Nanobody design against a polyketide cyclase

This site asks a binder to cover a greasy helical patch while accommodating the charged side chains beside it. Leucines and a valine offer nonpolar surface, but the neighbouring strands mix arginines with acidic residues, which are costly to bury without partners. The target is a polyketide cyclase from the Terrabacteria group, possibly a single domain of it, and the binder is a 122-residue nanobody, numbered sequentially along its chain. All structures and binding outcomes here are computed predictions, with no measurements behind them.

Target sequence: METTIEYAVHTGDRRTAMELAGAALRSDGHRVDALPGSIVAEAGSRLLTVLLGALVHPGREYRRYELVVSTAGGRSTLTLRHADHGPAVAGGTIGAARRQEHWRRVTGSVERSLRSAGLLVGRVER

Starting nanobody: QVQLQESGGGLVQPGGSLTLSCAASGYGLITYADGWFRQAPGKENEGVAAIIVSDGSTTYADSVKGRFTISRDNAKDTVYLRMNSLKPEDTAIYYCASERYYSSSPDRNLYWGQGTQVTVSS

In silico complex, binder last:
């Protein structure tokens, strides 16, 4: 199971936090779609990733994430997770390392955006 | 929504040539890339070649570089694989695949054909 990360913000900031996170994901090269209460971010190519496996260029490696906001107790949590559909891309150890590097980059971009705007009140990786 | 049909397979002697085609039907999606895969009996599915529609760039498996050429006729929504200098190792079922999307969505989906047999034997 792949990790998730939770970004805590004050509930009054939740819409701004989602907008900033979406902009960060878009700026990081993702195709971004905003849905009610969530954001989907996608990059790369399914075909090239399946075809090339361990040899796929990192910029063309397929990846998809979902960011979902939920609210409890006066706090809102933005939860980022992998949201792959269809065949999982393997590449053995090399593919796993690339998937982890993409994850670090994405989670860091969202975190930096929220932190620089003064909205981030907590962060948990699970 | 999209159906892919391969054709052009058959029996050929080593050193021979074949051209495979893959025609798409059931339009409604934009093609990002087309590719060819193959599966020999008892072996894993293997990527052979891909072409990206927007710039025409191509990618080949090392085992087929210099012998196989992928190309696309955008008007016919058809992808081709020209196979030269065929070897017994090229014997497999060949599948086309197409990555397609609606312009209004980030979602891309991969569609597969039914396969066409290529047999290379002396």
């Amino acid at each position: 199971m792949e990790t998730t990360i939770e970004y805590a913000v004050h509930t009054g900031d939740r819409r701004t936090a989602m907008e900033l996170a979406g902009a960060a994901l878009r700026s990081d090269g993702h195709r971004v779609d905003a849905l009610p209460g969530s954001i989907v971010a996608e990059a790369g190519s399914r075909l090239l990733t399946v075809l090339l496996g361990a040899l796929v260029h990192p910029g063309r490696e397929y990846r998809r994430y979902e960011l979902v906001v939920s609210t409890a107790g006066g706090r809102s949590t933005l939860t980022l997770r992998h949201a792959d559909h269809g065949p999982a891309v393997a590449g053995g150890t090399i593919g796993a390392a690339r998937r982890q590097e993409h994850w670090r980059r994405v989670t860091g971009s969202v975190e930096r955006s929220l932190r620089s705007a003064g909205l981030l009140v907590g962060r948990v990786e699970r | 929504q999209v159906q892919l049909q391969e054709s052009g397979g058959g029996l050929v002697q080593p050193g021979g040539s074949l051209t495979l085609s893959c025609a798409a039907s059931g339009y409604g999606l934009i093609t990002y890339a087309d590719g060819w895969f193959r599966q020999a009996p008892g072996k894993e599915n293997e990527g052979v070649a891909a072409i990206i529609v927007s710039d025409g760039s191509t990618t080949y498996a090392d085992s087929v570089k210099g012998r196989f050429t992928i190309s696309r006729d955008n008007a016919k929504d058809t992808v081709y694989l020209r196979m030269n200098s065929l070897k017994p190792e090229d014997t497999a079922i060949y599948y086309c695949a197409s990555e397609r999307y609606y312009s209004s969505s980030p979602d891309r989906n991969l569609y597969w054909g039914q396969g066409t047999q290529v047999t290379v034997s002396s």

In the starting model, the binder's Phe37, Ile52, Thr59 and Leu110 cover the target's helical Leu47, Leu48, Val50, Leu51 and Leu52. The binder's Tyr32 and Glu99 meet the target's loop residue Ser45, while CDR3 positions 106 to 108 reach the strands bearing Arg31, Asp33, Glu42 and Arg64. This design is the first running best.

A50R pushes predicted binding sharply downward. The binder's Ala50, in CDR2, only grazes the target's Leu47, Leu48 and Leu51, and with arginine there the complex has no reliable pose. A long, charged side chain probably finds neither room nor a partner among these leucines.

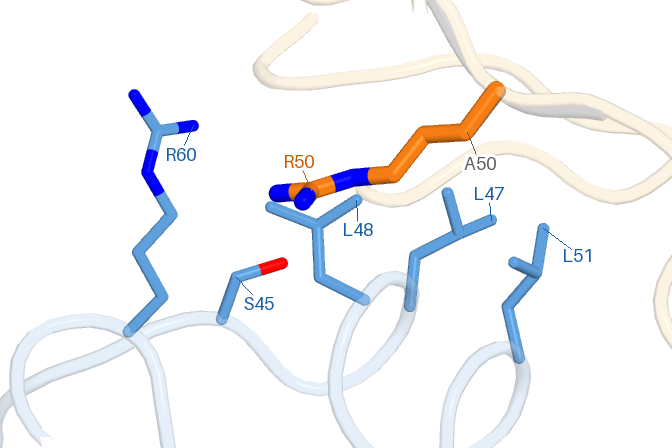
A50R laid onto the earlier pose near target Ser45, Leu47, Leu48, Leu51 and Arg60, with the old side chain gray, the new one orange and target residues blue. Throughout, dashed lines are the polar contacts of just the one model drawn; the description keeps to bonds found in a majority of the models.

The binder with R108Y should bind much less avidly than the running best. Arg108 in CDR3 lies against the target's Arg31, despite their like charges, and hydrogen-bonds through its backbone to the target's Arg46. Tyrosine removes the apparent repulsion but leaves the docking uncertain, suggesting that arginine's flexibility or its role in shaping the loop matters more.

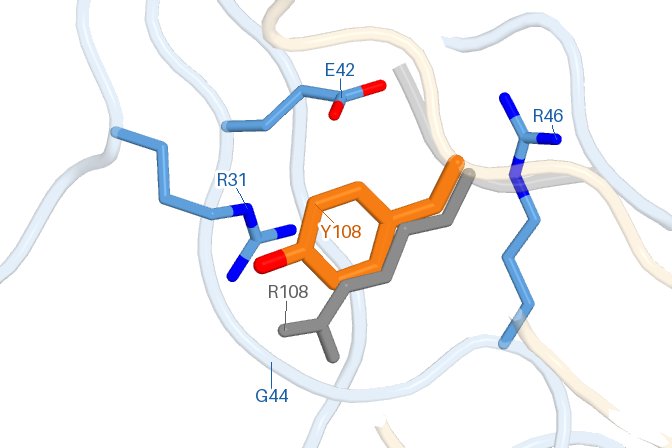
R108Y with target Arg31, Glu42, Gly44 and Arg46.

On prediction, P106F seems to hurt binding. The binder's Pro106 in CDR3 rests on the target's Arg31 and Asp33, whereas phenylalanine contacts Arg31 and Val32. The binder's Arg108 gains a hydrogen bond to the backbone of target Gly44, and its Asp107 loses a backbone hydrogen bond to target Glu42. The large ring may shift the loop along this largely polar strand.

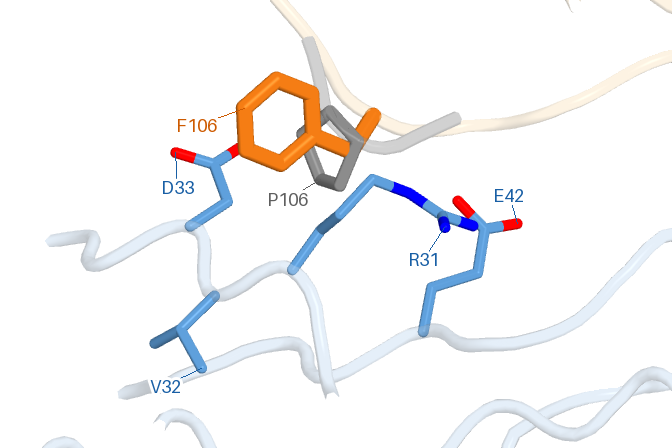
P106F with target Arg31, Val32, Asp33 and Glu42.

Together, Y32W and N109Y send predicted binding steeply downward. The binder's Tyr32 in CDR1 sits against the target's Ser45, and Asn109 in CDR3 just brushes the target's Arg46. The variant cannot be placed with confidence. Both side chains grow, so crowding is plausible, but this variant alone cannot say which is responsible.

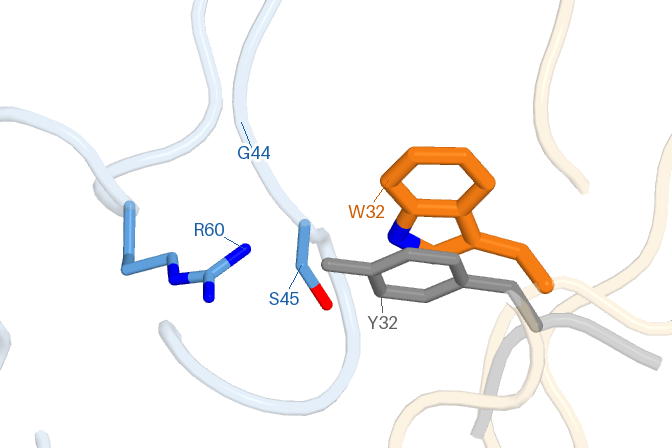
Y32W with target Gly44, Ser45 and Arg60.

With S98N, the binder is expected to hold the target far less avidly than the running best. Ser98 in CDR3 makes only marginal contact with the target's Leu47, yet asparagine there yields no dependable pose. So slight a contact does not explain the loss; the base of the loop may need a small residue.

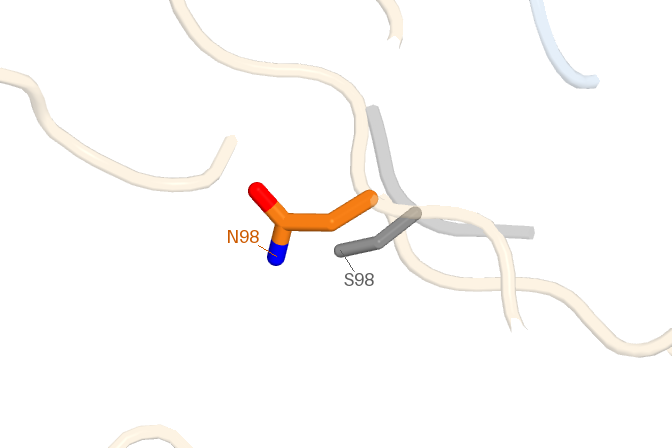
S98N, with no target residue close enough to be drawn.

S98D seems to hurt predicted binding, though less severely. Aspartate likewise replaces the light touch on the target's Leu47 with an uncertain docking. Since both the neutral and the charged replacement lose, size or local geometry is a likelier cause than charge alone.

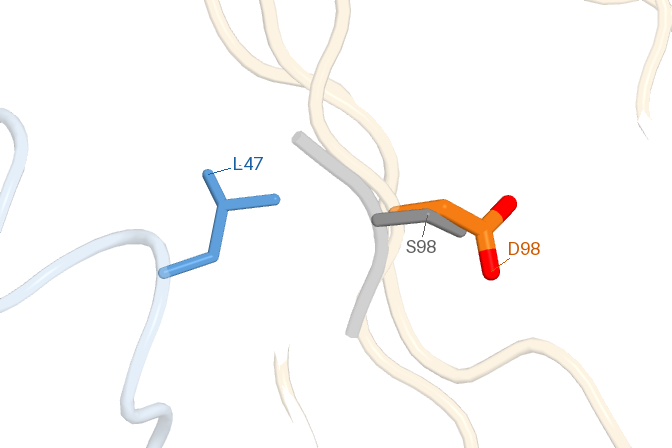
S98D with target Leu47.

E99N moves predicted binding downward. The binder's Glu99 in CDR3 hydrogen-bonds to the target's Ser45 and to the backbone of Arg46 and Leu47, while lying against all of them. A carboxylate suits the start of a helix, where backbone NH groups lack partners. Asparagine, shorter and neutral, probably cannot cap it in the same way, and no firm pose emerges.

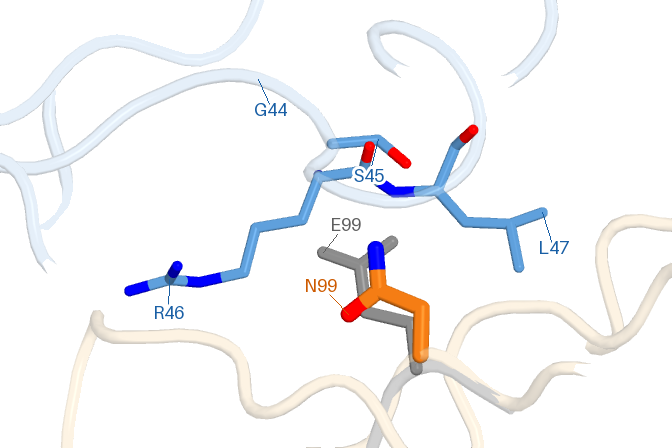
E99N laid onto the earlier pose near target Gly44, Ser45, Arg46 and Leu47.

The binder carrying E99W should bind far more weakly than the running best. Tryptophan has no carboxylate for the target's Ser45 and the adjoining backbone, and the complex again has no trustworthy arrangement. Added bulk, on top of the missing acceptors, may explain why it fares worse than asparagine.

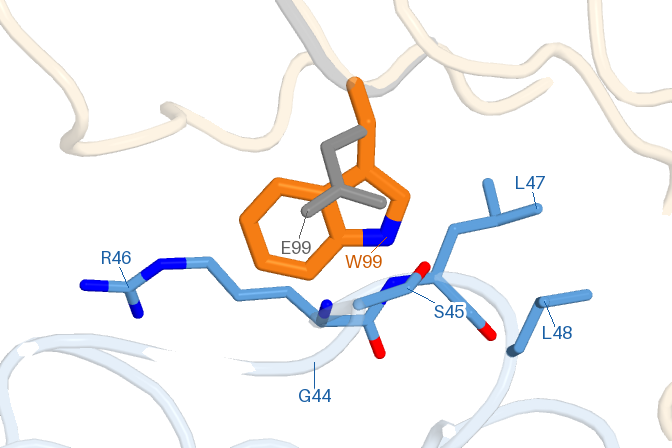
E99W laid onto the earlier pose near target Gly44, Ser45, Arg46, Leu47 and Leu48.

S57A looks roughly neutral for predicted binding. The binder's Ser57 in CDR2 skims the target's Arg60, and alanine makes no consistent contact. The hydroxyl apparently contributes little, and the starting design remains the running best.

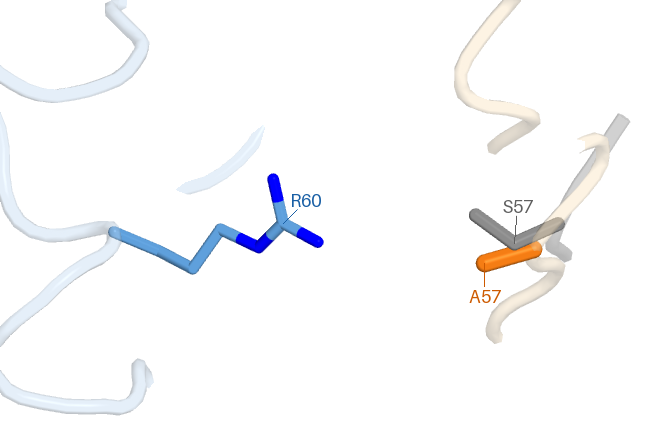
S57A with target Arg60.

The pair T59I and P106A pushes predicted binding upward. In CDR2, Thr59 contacts the target's Leu52, while isoleucine reaches Leu51 too, a natural match for nonpolar surface. In CDR3, Ala106 keeps proline's contacts with the target's Arg31 and Asp33, adds Val32, and forms backbone hydrogen bonds to Arg31 and Asp33. Unlike proline, alanine has a backbone NH to offer, and unlike phenylalanine it is small enough to sit close to a strand.

The binder's Ser105 also gains a hydrogen bond to target Asp33. Its Asp107 loses the backbone bond to target Glu42, as with P106F, so that bond seems dispensable. Neither substitution can be credited separately, and both enter the running best.

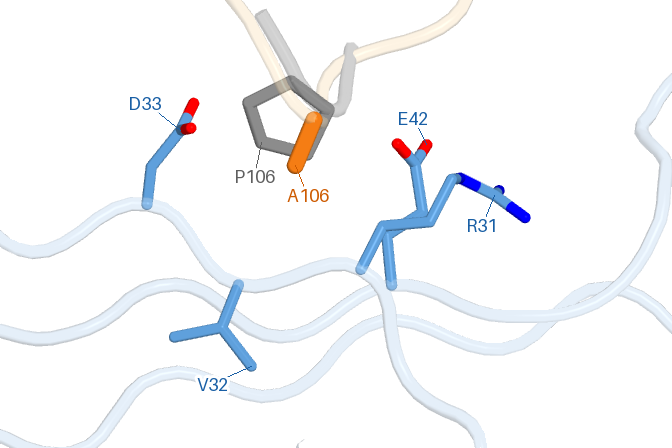
P106A with target Arg31, Val32, Asp33 and Glu42.

With G35L and I52Q, the binder should be much less avid than the new running best. Gly35 in CDR1 barely reaches the target's Leu47, and Ile52 in CDR2 now only grazes Leu48 and Arg60. The variant has no convincing pose. Either new bulk at the glycine or a polar amide beside the leucines could be at fault.

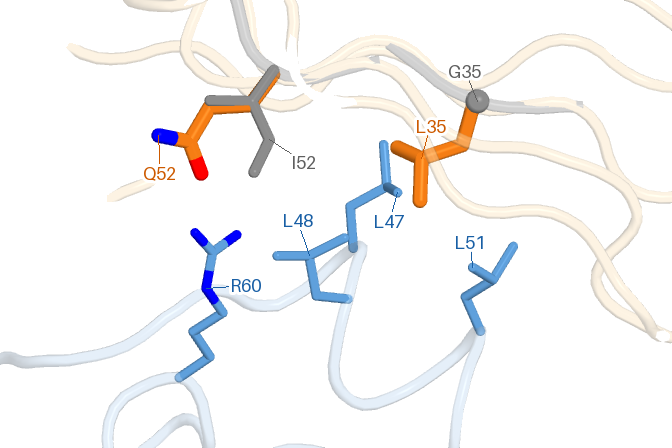
I52Q and G35L laid onto the earlier pose near target Leu47, Leu48, Leu51 and Arg60.

D107S seems to help predicted binding. The binder's Asp107 in CDR3 forms a salt bridge with the target's Arg64 but also sits close to the negative Glu42. Serine keeps a hydrogen bond to Arg64 without the like-charge encounter, which suggests that the repulsion offsets the value of the salt bridge. D107S joins the running best.

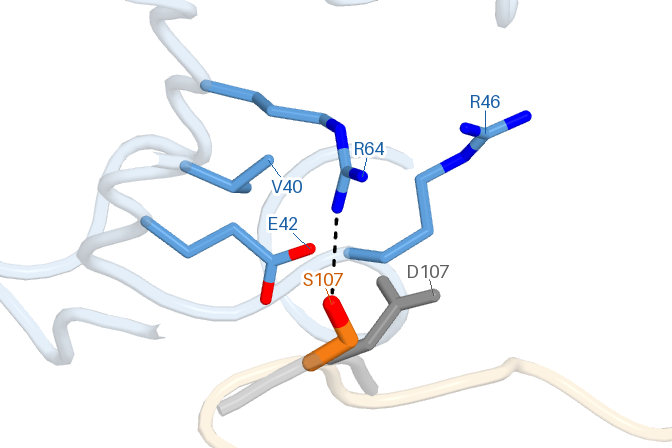
D107S with target Val40, Glu42, Arg46 and Arg64.

L110S drives predicted binding far downward. Leu110 in CDR3 presses against the target's Arg46 and Leu47, which serine scarcely reaches. Other binder contacts go too: Ile59 with target Leu51, Glu99's packing against Arg46, and Ser105's hydrogen bond to Asp33. The leucine probably both buries nonpolar surface and steadies the wider interface.

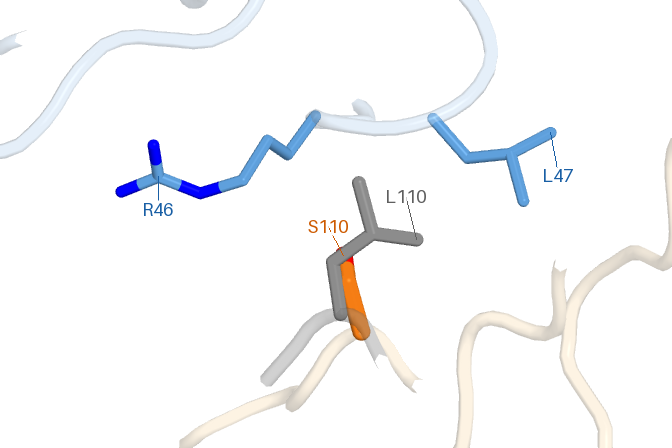
L110S with target Arg46 and Leu47.

The binder with A106V should bind about as avidly as the running best. Like alanine, valine contacts the target's Arg31, Val32 and Asp33 and makes a backbone hydrogen bond to Arg31, although the binder's Ser105 loses its bond to Asp33. The extra methyl groups seem tolerated but bring no net gain, so alanine stays.

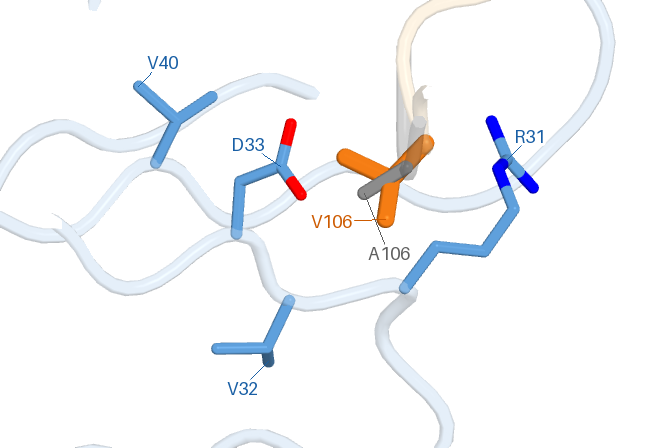
A106V with target Arg31, Val32, Asp33 and Val40.

On its own, N109Y seems to help predicted binding. In the running best, Asn109 in CDR3 has no steady target contact, and tyrosine only brushes the target's Arg46, too little to explain the gain. The result points to Y32W as the likelier problem in the earlier pair, although the background has since changed. N109Y is carried forward.

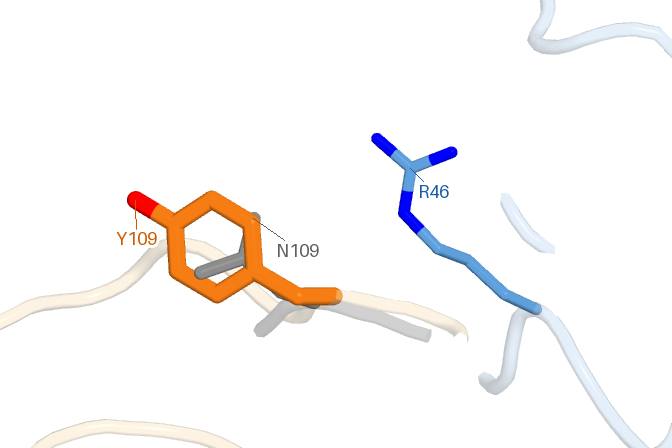
N109Y with target Arg46.

G35D pushes predicted binding sharply downward. Where the binder's Gly35 lies just within reach of the target's Leu47, aspartate leaves the docking unresolved. Burying a charge beside leucine is likely costly, and the earlier loss with the variant containing G35L is consistent with there being little room for any side chain.

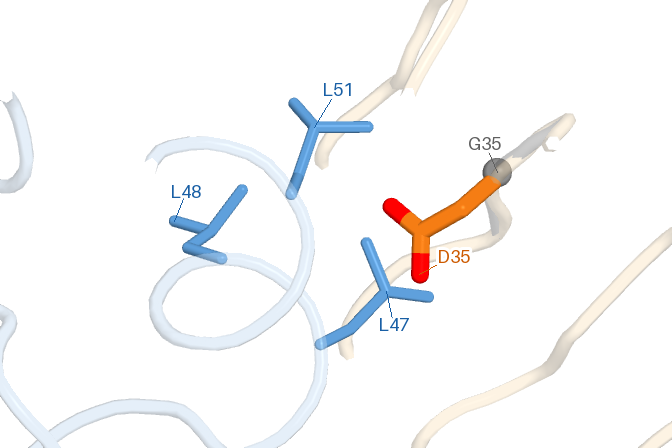
G35D laid onto the earlier pose near target Leu47, Leu48 and Leu51.

The best design overall carries T59I, P106A, D107S and N109Y. It is predicted to bind far better than the starting nanobody, with moderate confidence in the modelled interface.

Final nanobody: QVQLQESGGGLVQPGGSLTLSCAASGYGLITYADGWFRQAPGKENEGVAAIIVSDGSTIYADSVKGRFTISRDNAKDTVYLRMNSLKPEDTAIYYCASERYYSSSASRYLYWGQGTQVTVSS

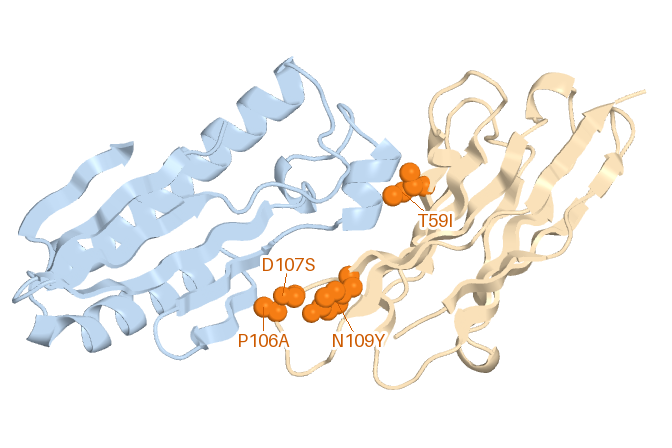
The whole final complex, with the target pale blue, the binder pale orange and side chains that differ from the start shown as orange spheres.

The predictions favor a binder that covers the helical patch with nonpolar side chains: Leu110 on the target's Arg46 and Leu47, Ala50 and Ile59 on Leu51, framework Phe37 on Val50 and Leu51, and framework Trp112 on Val50. They favor the carboxylate of Glu99 at the target's Ser45 and the start of the helix, with the binder's Tyr32 alongside. Along the strands, the preferred binder residues are small: alanine or valine at 106, bonding through the backbone to target Arg31, and neutral serine at 107 between target Glu42 and Arg64. The binder's Arg108 is worth keeping despite the nearby positive charge, and tyrosine is favored at 109 for unclear reasons.

The predictions disfavor larger or charged residues at the binder's Gly35, Ala50 and Ser98, aromatic rings at 99, 106 and 108, and shorter side chains at 99 and 110. Tryptophan at 32 is also suspect, though it is never tested alone.